The target is the methoxymalonate biosynthesis acyl carrier protein from Actinomycetes.

Target sequence: MTDTVNGIGVSGPIAEFLRTRLGQDVPPDKDLFADGLVSSMFAMELVVHLESTFDIAITGSDLKMRNFRTIESMTALVIRLREEPGHD

Starting minibinder sequence: SLNFYIDPFLLLVLKNVFGVPPDEESVKKFLREVKKNNGRFVEKDGWVYILDPNGKEVFKGKKPESPKQAEIVRKMLPKINALLDEAIEELEKQ

Here is the predicted structure of the unmutated complex.
């Protein structure tokens, strides 16, 4: 069984990406923007990373900062978009 | 803070790429000039610009620090231009 149930297959890769870029483990509920962990360029990189890693399109109302504040919010966003086939 | 809606992603881009302070007057002034010229975010020769439909420079931004960052910017431009359209629409309601 793949890690598609309860977002396990989503949150892990996101956490690893952040650990690699920030040099530290990031708790799932940590607000990435509150402590200056994420620059504007890194925020853009994060959007592109989610799209390529999970084969999703993040556009319109989904491209809002609140969806990227935490690993938990990004996990929820990815799961929702993967359950909506045809999302460009 | 601003008295009209603008997505924090766009504010961050305006500040960090074009040096626009996030106060209401600076942001409105920038957006009015972009609207006046029908400007769009464009990557050209490794620089991020706001260009009019004829390719004339409205604003010149910063250069991405690496080819990898330039590629990320290029992929993000359509999304950022959509946020720009949204912000200009909100400004016009003022």
């Amino acid at each position: 069984m793949t890690d598609t149930v309860n977002g396990i297959g989503v949150s892990g890769p996101i956490a690893e990406f952040l650990r690699t870029r920030l040099g530290q483990d990031v708790p799932p509920d940590k607000d990435l923007f509150a402590d200056g962990l994420v620059s504007s360029m890194f925020a853009m990189e994060l959007v592109v990373h989610l799209e390529s890693t999970f084969d999703i399109a993040i556009t319109g109302s989904d491209l809002k900062m609140r969806n990227f504040r935490t690993i938990e919010s990004m996990t929820a966003l990815v799961i929702r978009l993967r359950e909506e086939p045809g999302h460009d | 803070s601003l008295n009209f809606y603008i997505d924090p992603f766009l504010l961050l881009v305006l500040k960090n790429v074009f040096g626009v302070p996030p106060d209401e007057e600076s942001v409105k002034k920038f957006l009015r000039e972009v609207k006046k010229n029908n400007g769009r975010f464009v990557e050209k020769d490794g620089w991020v610009y706001i260009l009019d439909p004829n390719g004339k420079e409205v604003f010149k931004g910063k250069k991405p620090e690496s080819p990898k960052q330039a590629e990320i910017v290029r992929k993000m431009l359509p999304k950022i231009n959509a946020l720009l359209d949204e912000a200009i629409e909100e400004l016009e309601k003022q």

All structures and effects on binding described here are computed, and none has been measured.

## Mutant 1: Phe9Asn

Phe9Asn, in helix 1 of the binder, causes a large decrease in predicted affinity. In the starting design, the phenylalanine ring rests against target Ala43, Val47 and Met65, whereas the mutant cannot be placed on the target with confidence. A small, polar amide is probably a poor substitute for a ring on this hydrophobic patch. The starting design remains the incumbent, meaning the best design so far and the parent of the next mutant.

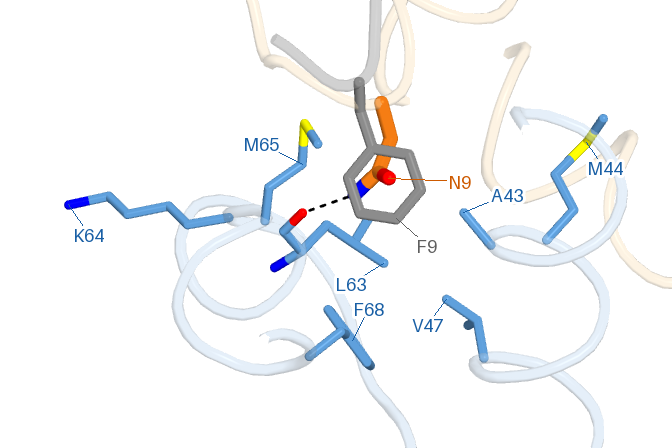
Phe9Asn, with the old side chain in gray, the new one in orange and target residues, including Ala43, Val47 and Met65, in blue. Each close-up shows one of several predicted models, with close polar atoms joined by dashes; the description keeps to bonds found in a majority of the models.

## Mutant 2: Tyr5Lys

The loop mutation Tyr5Lys is predicted to be neutral. The tyrosine only grazes target Lys64, and the lysine makes no lasting contact, so there appears to be little to lose here. Binder Phe9 also loses its contact with target Met65, at no evident cost. The mutation is not kept.

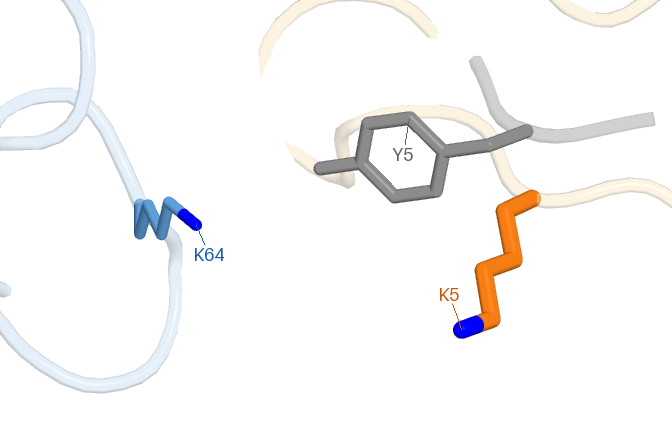
Tyr5Lys beside target Lys64.

## Mutant 3: Lys68Glu

With Lys68Glu in helix 3, the design ranks about level with the incumbent, which stays. Binder Lys68 lies near the similarly charged Arg21 of the target. Reversing the charge removes that pairing, but the glutamate finds no stable partner. Any repulsion is probably mild, as is common between flexible side chains in water.

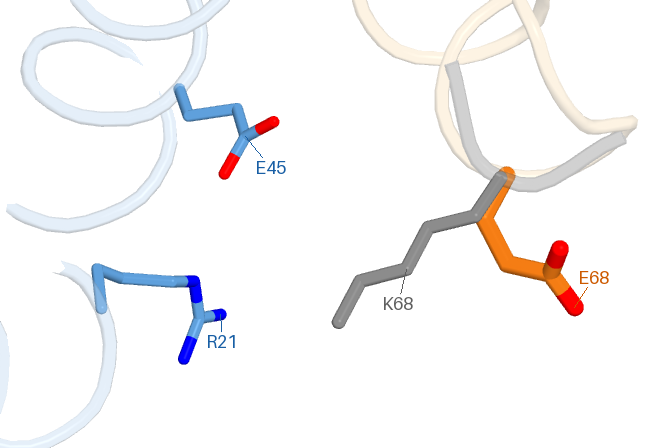
Lys68Glu with target Arg21 and Glu45.

## Mutant 4: Phe9Val and Lys79Asn

Combining Phe9Val in helix 1 with Lys79Asn in helix 3 makes the modelled interaction much weaker. In the incumbent, Phe9 covers target Ala43, Val47 and Met65. Binder Lys79 lies against target Val47 and Leu63, forms a salt bridge with Glu51 and hydrogen-bonds to the backbone of Ile58.

No reliable bound structure emerges for the mutant. Both replacements have less reach, and asparagine also lacks the positive charge, but the loss cannot be apportioned between them. Neither is carried forward.

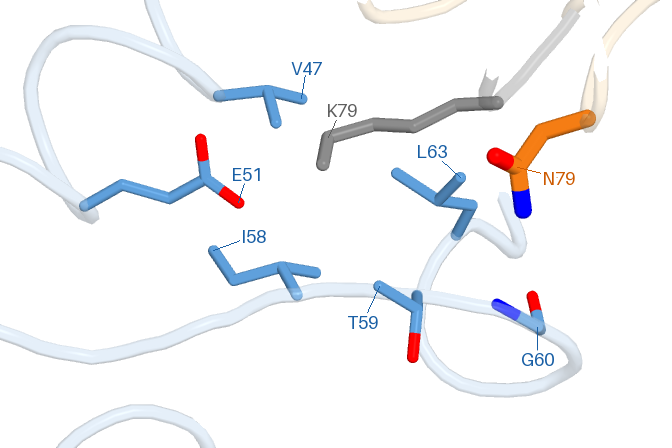
Lys79Asn with target residues including Val47, Glu51, Ile58 and Leu63.

## Mutant 5: Asn16Asp

Asn16Asp, in helix 1, increases predicted affinity. The asparagine already touches and hydrogen-bonds to target Ser40. Aspartate preserves these interactions and adds a hydrogen bond to the backbone of the same serine. Ser40 lies at the start of a target helix, where free backbone NH groups and the helix dipole often favor a negative charge. This could explain why a carboxylate does better than an amide of nearly the same shape. The mutant becomes the incumbent.

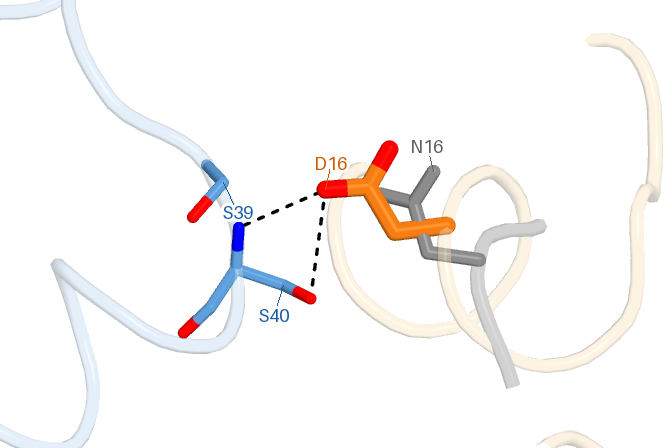
Asn16Asp next to target Ser39 and Ser40.

## Mutant 6: Lys68Glu

Lys68Glu, now made alongside Asp16, leaves predicted affinity essentially unchanged. As before, a positive charge near target Arg21 is removed and the glutamate forms no persistent contact. The repeat supports the view that this charge pairing matters little, and the incumbent keeps Lys68.

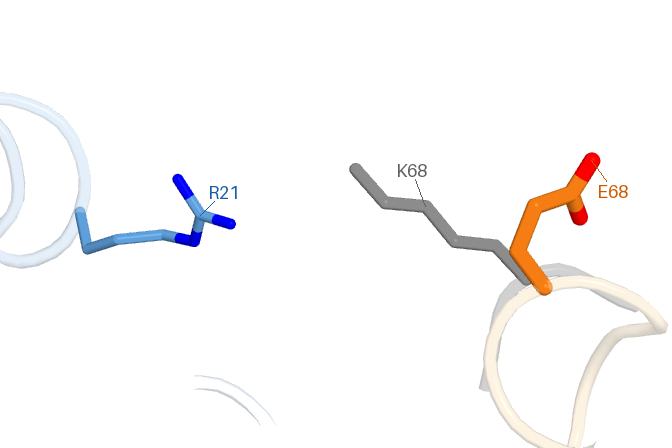
Lys68Glu with target Arg21.

## Mutant 7: Leu12Phe

The helix 1 mutant Leu12Phe is predicted to bind more weakly and is set aside. Leucine contacts target Phe33, Ser39, Ser40 and Met65, and phenylalanine retains all but Met65. The flat ring may fit this surface less well than the branched leucine.

Other changes do not make up the difference. Binder Val48 gains contact with target Met41, binder Ile72 reaches the target's own Val48, and binder Lys68 no longer sits close to target Arg21.

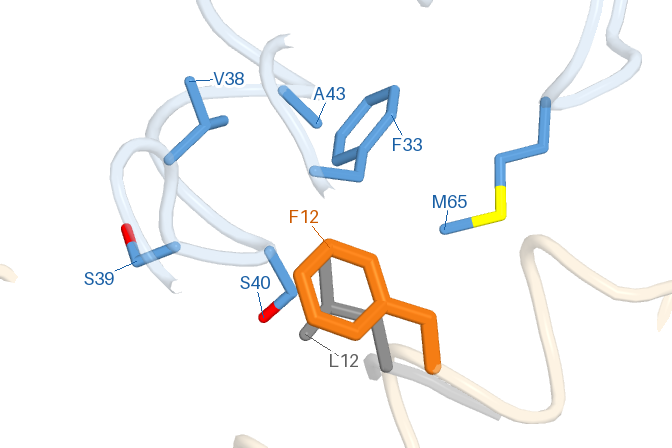
Leu12Phe among target residues including Phe33, Ser39, Ser40 and Met65.

## Mutant 8: Asp16Ile

Asp16Ile is predicted to be strongly deleterious. The incumbent's aspartate hydrogen-bonds to both the side chain and the backbone of target Ser40, while the mutant yields no dependable model of the complex. An isoleucine side chain cannot form such bonds. Together with the ranking of aspartate above asparagine, this suggests that the site calls for a hydrogen-bond acceptor, preferably a charged one. Asp16 stays.

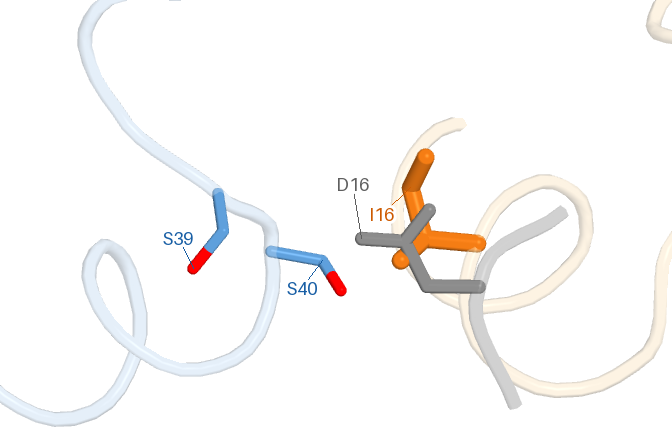
Asp16Ile with target Ser39 and Ser40.

## Mutant 9: Pro64Leu and Leu83Gln

With Pro64Leu in a binder loop and Leu83Gln in helix 3, the modelled interaction gets stronger. Neither proline nor leucine at position 64 engages the target consistently. At position 83, glutamine keeps the leucine's contact with target Leu63 and adds a hydrogen bond to that residue's backbone. Binder Phe9 also regains contact with target Met65.

Loops often leave backbone groups available to a polar partner, so the new bond is a plausible source of the gain, but neither mutation is tested alone. Both pass into the new incumbent.

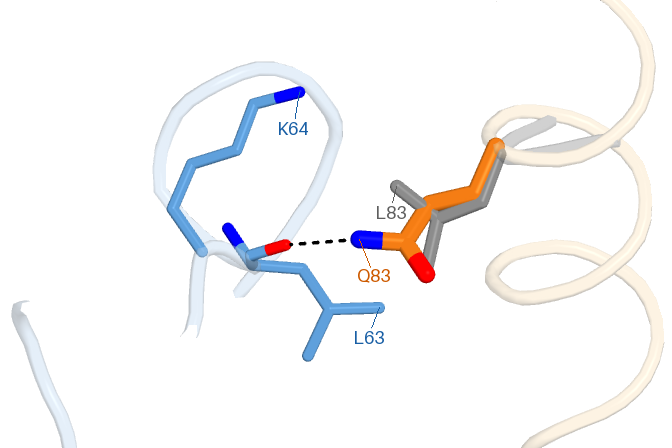
Leu83Gln beside target Leu63 and Lys64.

## Mutant 10: Met76Phe

Met76Phe, in helix 3, ranks lower than the incumbent. The methionine lies across a hydrophobic surface formed by target Met44, Val47, Val48 and Leu63. Phenylalanine loses the Val48 contact, and binder Ile80 parts from target Met44. Binder Lys68 also moves away from target Arg21. A rigid ring may be less able than a flexible chain to follow this surface without disturbing its neighbors. Met76 is retained.

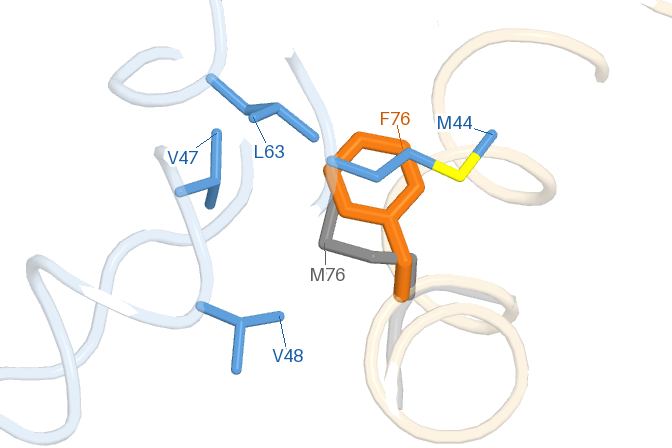
Met76Phe with target Met44, Val47, Val48 and Leu63.

## Mutant 11: Leu77Ala

The helix 3 mutant Leu77Ala is predicted to bind more tightly and becomes the incumbent. Neither side chain has a sustained contact with the target, so direct contacts do not explain the gain. Nearby, binder Lys79 trades its packing against target Leu63 for packing against Val47 and Ile58. The smaller residue might let helix 3 settle differently, although this is only an inference.

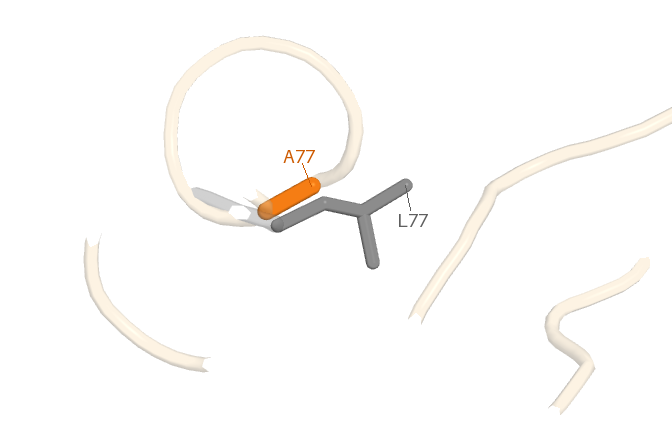
Leu77Ala, with no target residue near enough to be drawn.

## Mutant 12: Met76Tyr

Met76Tyr decreases predicted affinity and is not kept. Tyrosine touches the same target residues as methionine (Met44, Val47, Val48 and Leu63), so the contact changes lie elsewhere. Binder Asp7 loses its hydrogen bond to the backbone of target Met65 but gains a salt bridge with target Lys64. Binder Phe9 shifts from target Val47 to Phe33, binder Leu12 loses target Phe33, and binder Lys79 regains target Leu63. One reading is that the ring is accommodated only through a less favorable arrangement of the wider interface.

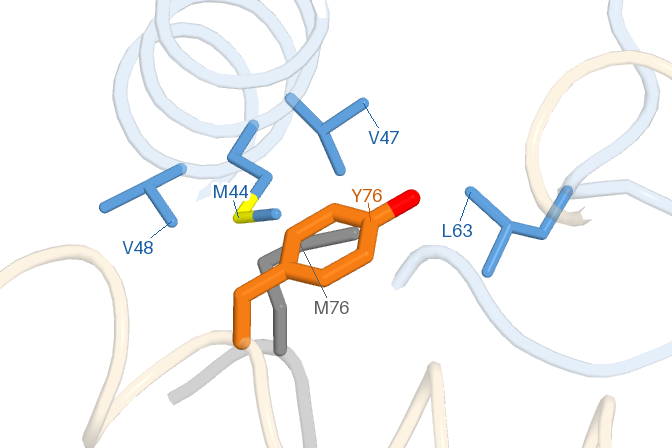
Met76Tyr with target Met44, Val47, Val48 and Leu63.

## Mutant 13: Met76Phe

When Met76Phe is made in the incumbent carrying Ala77, the modelled interaction gets much weaker. The ring again misses target Val48. Although binder Lys79 picks up target Leu63, helix 1 loses packing: Phe9 separates from target Leu63 and Phe68, and Leu12 from target Met65. As with tyrosine, an aromatic residue at position 76 seems to unsettle contacts beyond its own. The incumbent is unchanged.

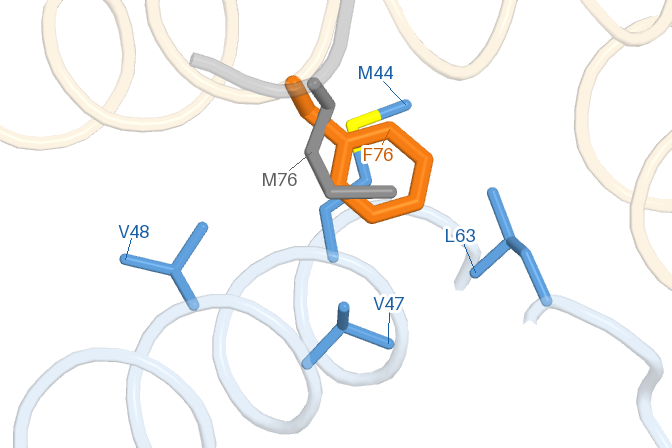
Met76Phe in the Ala77 background, with target Met44, Val47, Val48 and Leu63.

## Mutant 14: Ile72Val

Ile72Val, in helix 3, has no appreciable effect on predicted affinity. Valine is one carbon smaller but still reaches target Met41, Met44 and Glu45, which probably accounts for the tolerance. The incumbent's salt bridge between binder Lys68 and target Glu45 disappears without a clear penalty. Ile72 remains in place.

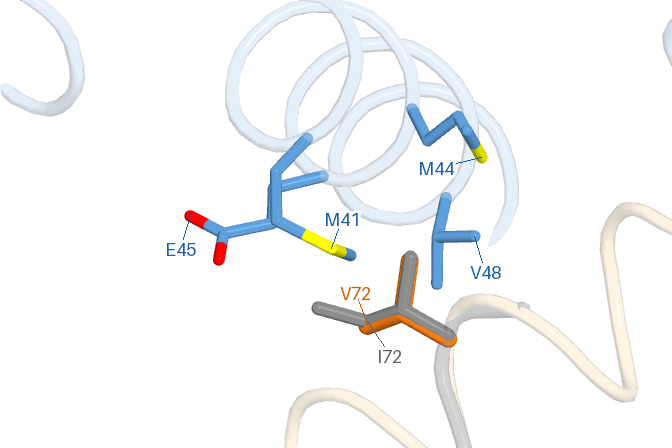
Ile72Val with target Met41, Met44, Glu45 and Val48.

## Mutant 15: Leu12Val

Leu12Val is predicted to be deleterious. In this incumbent, the leucine spans target Phe33, Ser40 and Met65, whereas valine reaches only Ser40 and gives up the hydrophobic partners. Since the larger phenylalanine also loses Met65 and ranks lower, position 12 appears to depend on length and shape as well as hydrophobicity. Leucine is kept.

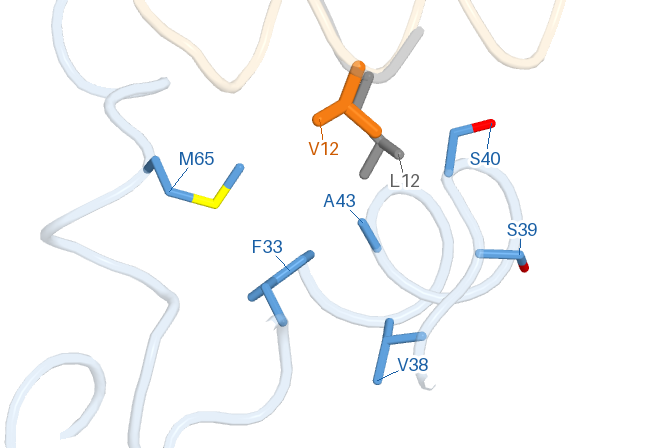
Leu12Val among target residues including Phe33, Ser40 and Met65.

## Mutant 16: Tyr5Lys

Tyr5Lys, repeated in the current incumbent, again ranks about the same as its parent. Here neither tyrosine nor lysine maintains contact with the target, consistent with a loop position outside the binding surface. The mutation is not adopted.

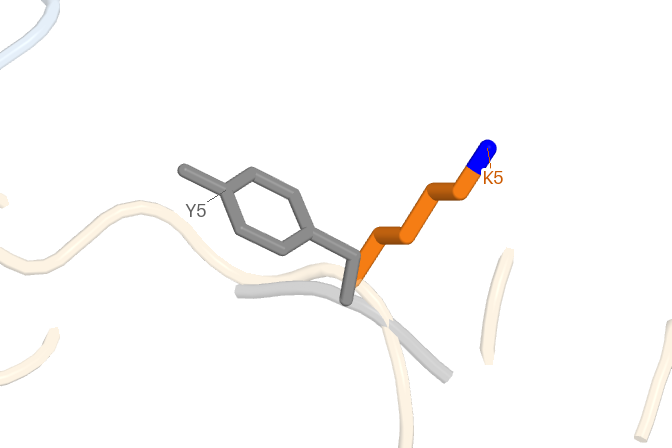
Tyr5Lys, with no target residue close enough to appear.

## Mutant 17: Met76Trp and Lys79Ala

The helix 3 pair Met76Trp and Lys79Ala ranks far below the incumbent. Tryptophan keeps contact with target Met44, Val47 and Leu63 and adds a hydrogen bond to the Met44 backbone, but loses Val48. Alanine touches only target Leu63, giving up the lysine's salt bridge to Glu51, its hydrogen bond to the Ile58 backbone and its packing against Val47 and Ile58. Binder Phe9 gains target Met44 while losing Val47, Leu63 and Phe68.

Both the bulky ring and the missing lysine interactions could contribute, and this mutant does not separate them. Neither mutation is kept.

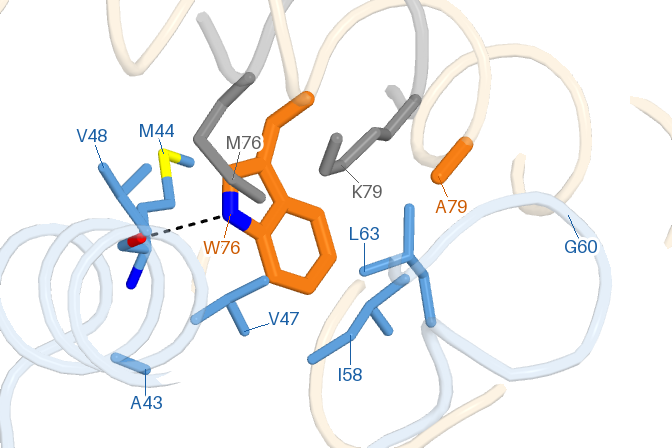
Met76Trp and Lys79Ala with target residues including Met44, Val47, Val48, Ile58 and Leu63.

## Final design

The best design overall is mutant 11, which carries Asn16Asp, Pro64Leu, Leu77Ala and Leu83Gln. It ranks far higher than the starting design, and its interface is predicted with confidence.

Final sequence: SLNFYIDPFLLLVLKDVFGVPPDEESVKKFLREVKKNNGRFVEKDGWVYILDPNGKEVFKGKKLESPKQAEIVRKMAPKINAQLDEAIEELEKQ

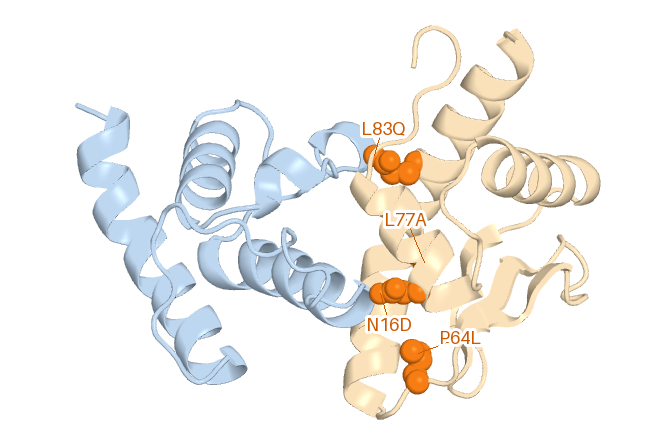
The final complex, with the target in pale blue, the binder in pale orange and the side chains that differ from the start as orange spheres.

## What the predictions favor

The predictions favor a hydrophobic core on binder helices 1 and 3, bordered by polar groups that reach the target's backbone. In helix 1, they favor phenylalanine at position 9, covering target Ala43, Val47, Leu63, Met65 and Phe68, and leucine at position 12, bridging target Phe33 and Met65. In helix 3, a flexible methionine at position 76 suits target Met44, Val47, Val48 and Leu63.

Among the polar positions, the clearest preference is for aspartate at 16, facing target Ser40. Lysine at 79, which engages target Glu51 and the Ile58 backbone, and glutamine at 83, which bonds to the backbone of target Leu63, also appear favorable. The evidence for each comes from paired mutations, with Gln83 accompanied by binder Leu64. Alanine is favored over leucine at 77, apparently through an indirect effect.

The substitutions tried at binder positions 5, 68 and 72 make little predicted difference. The predictions argue against a small polar residue at 9, valine or phenylalanine at 12, a hydrophobic residue at 16 and aromatic rings at 76, and more tentatively against shortening Lys79 to an uncharged side chain.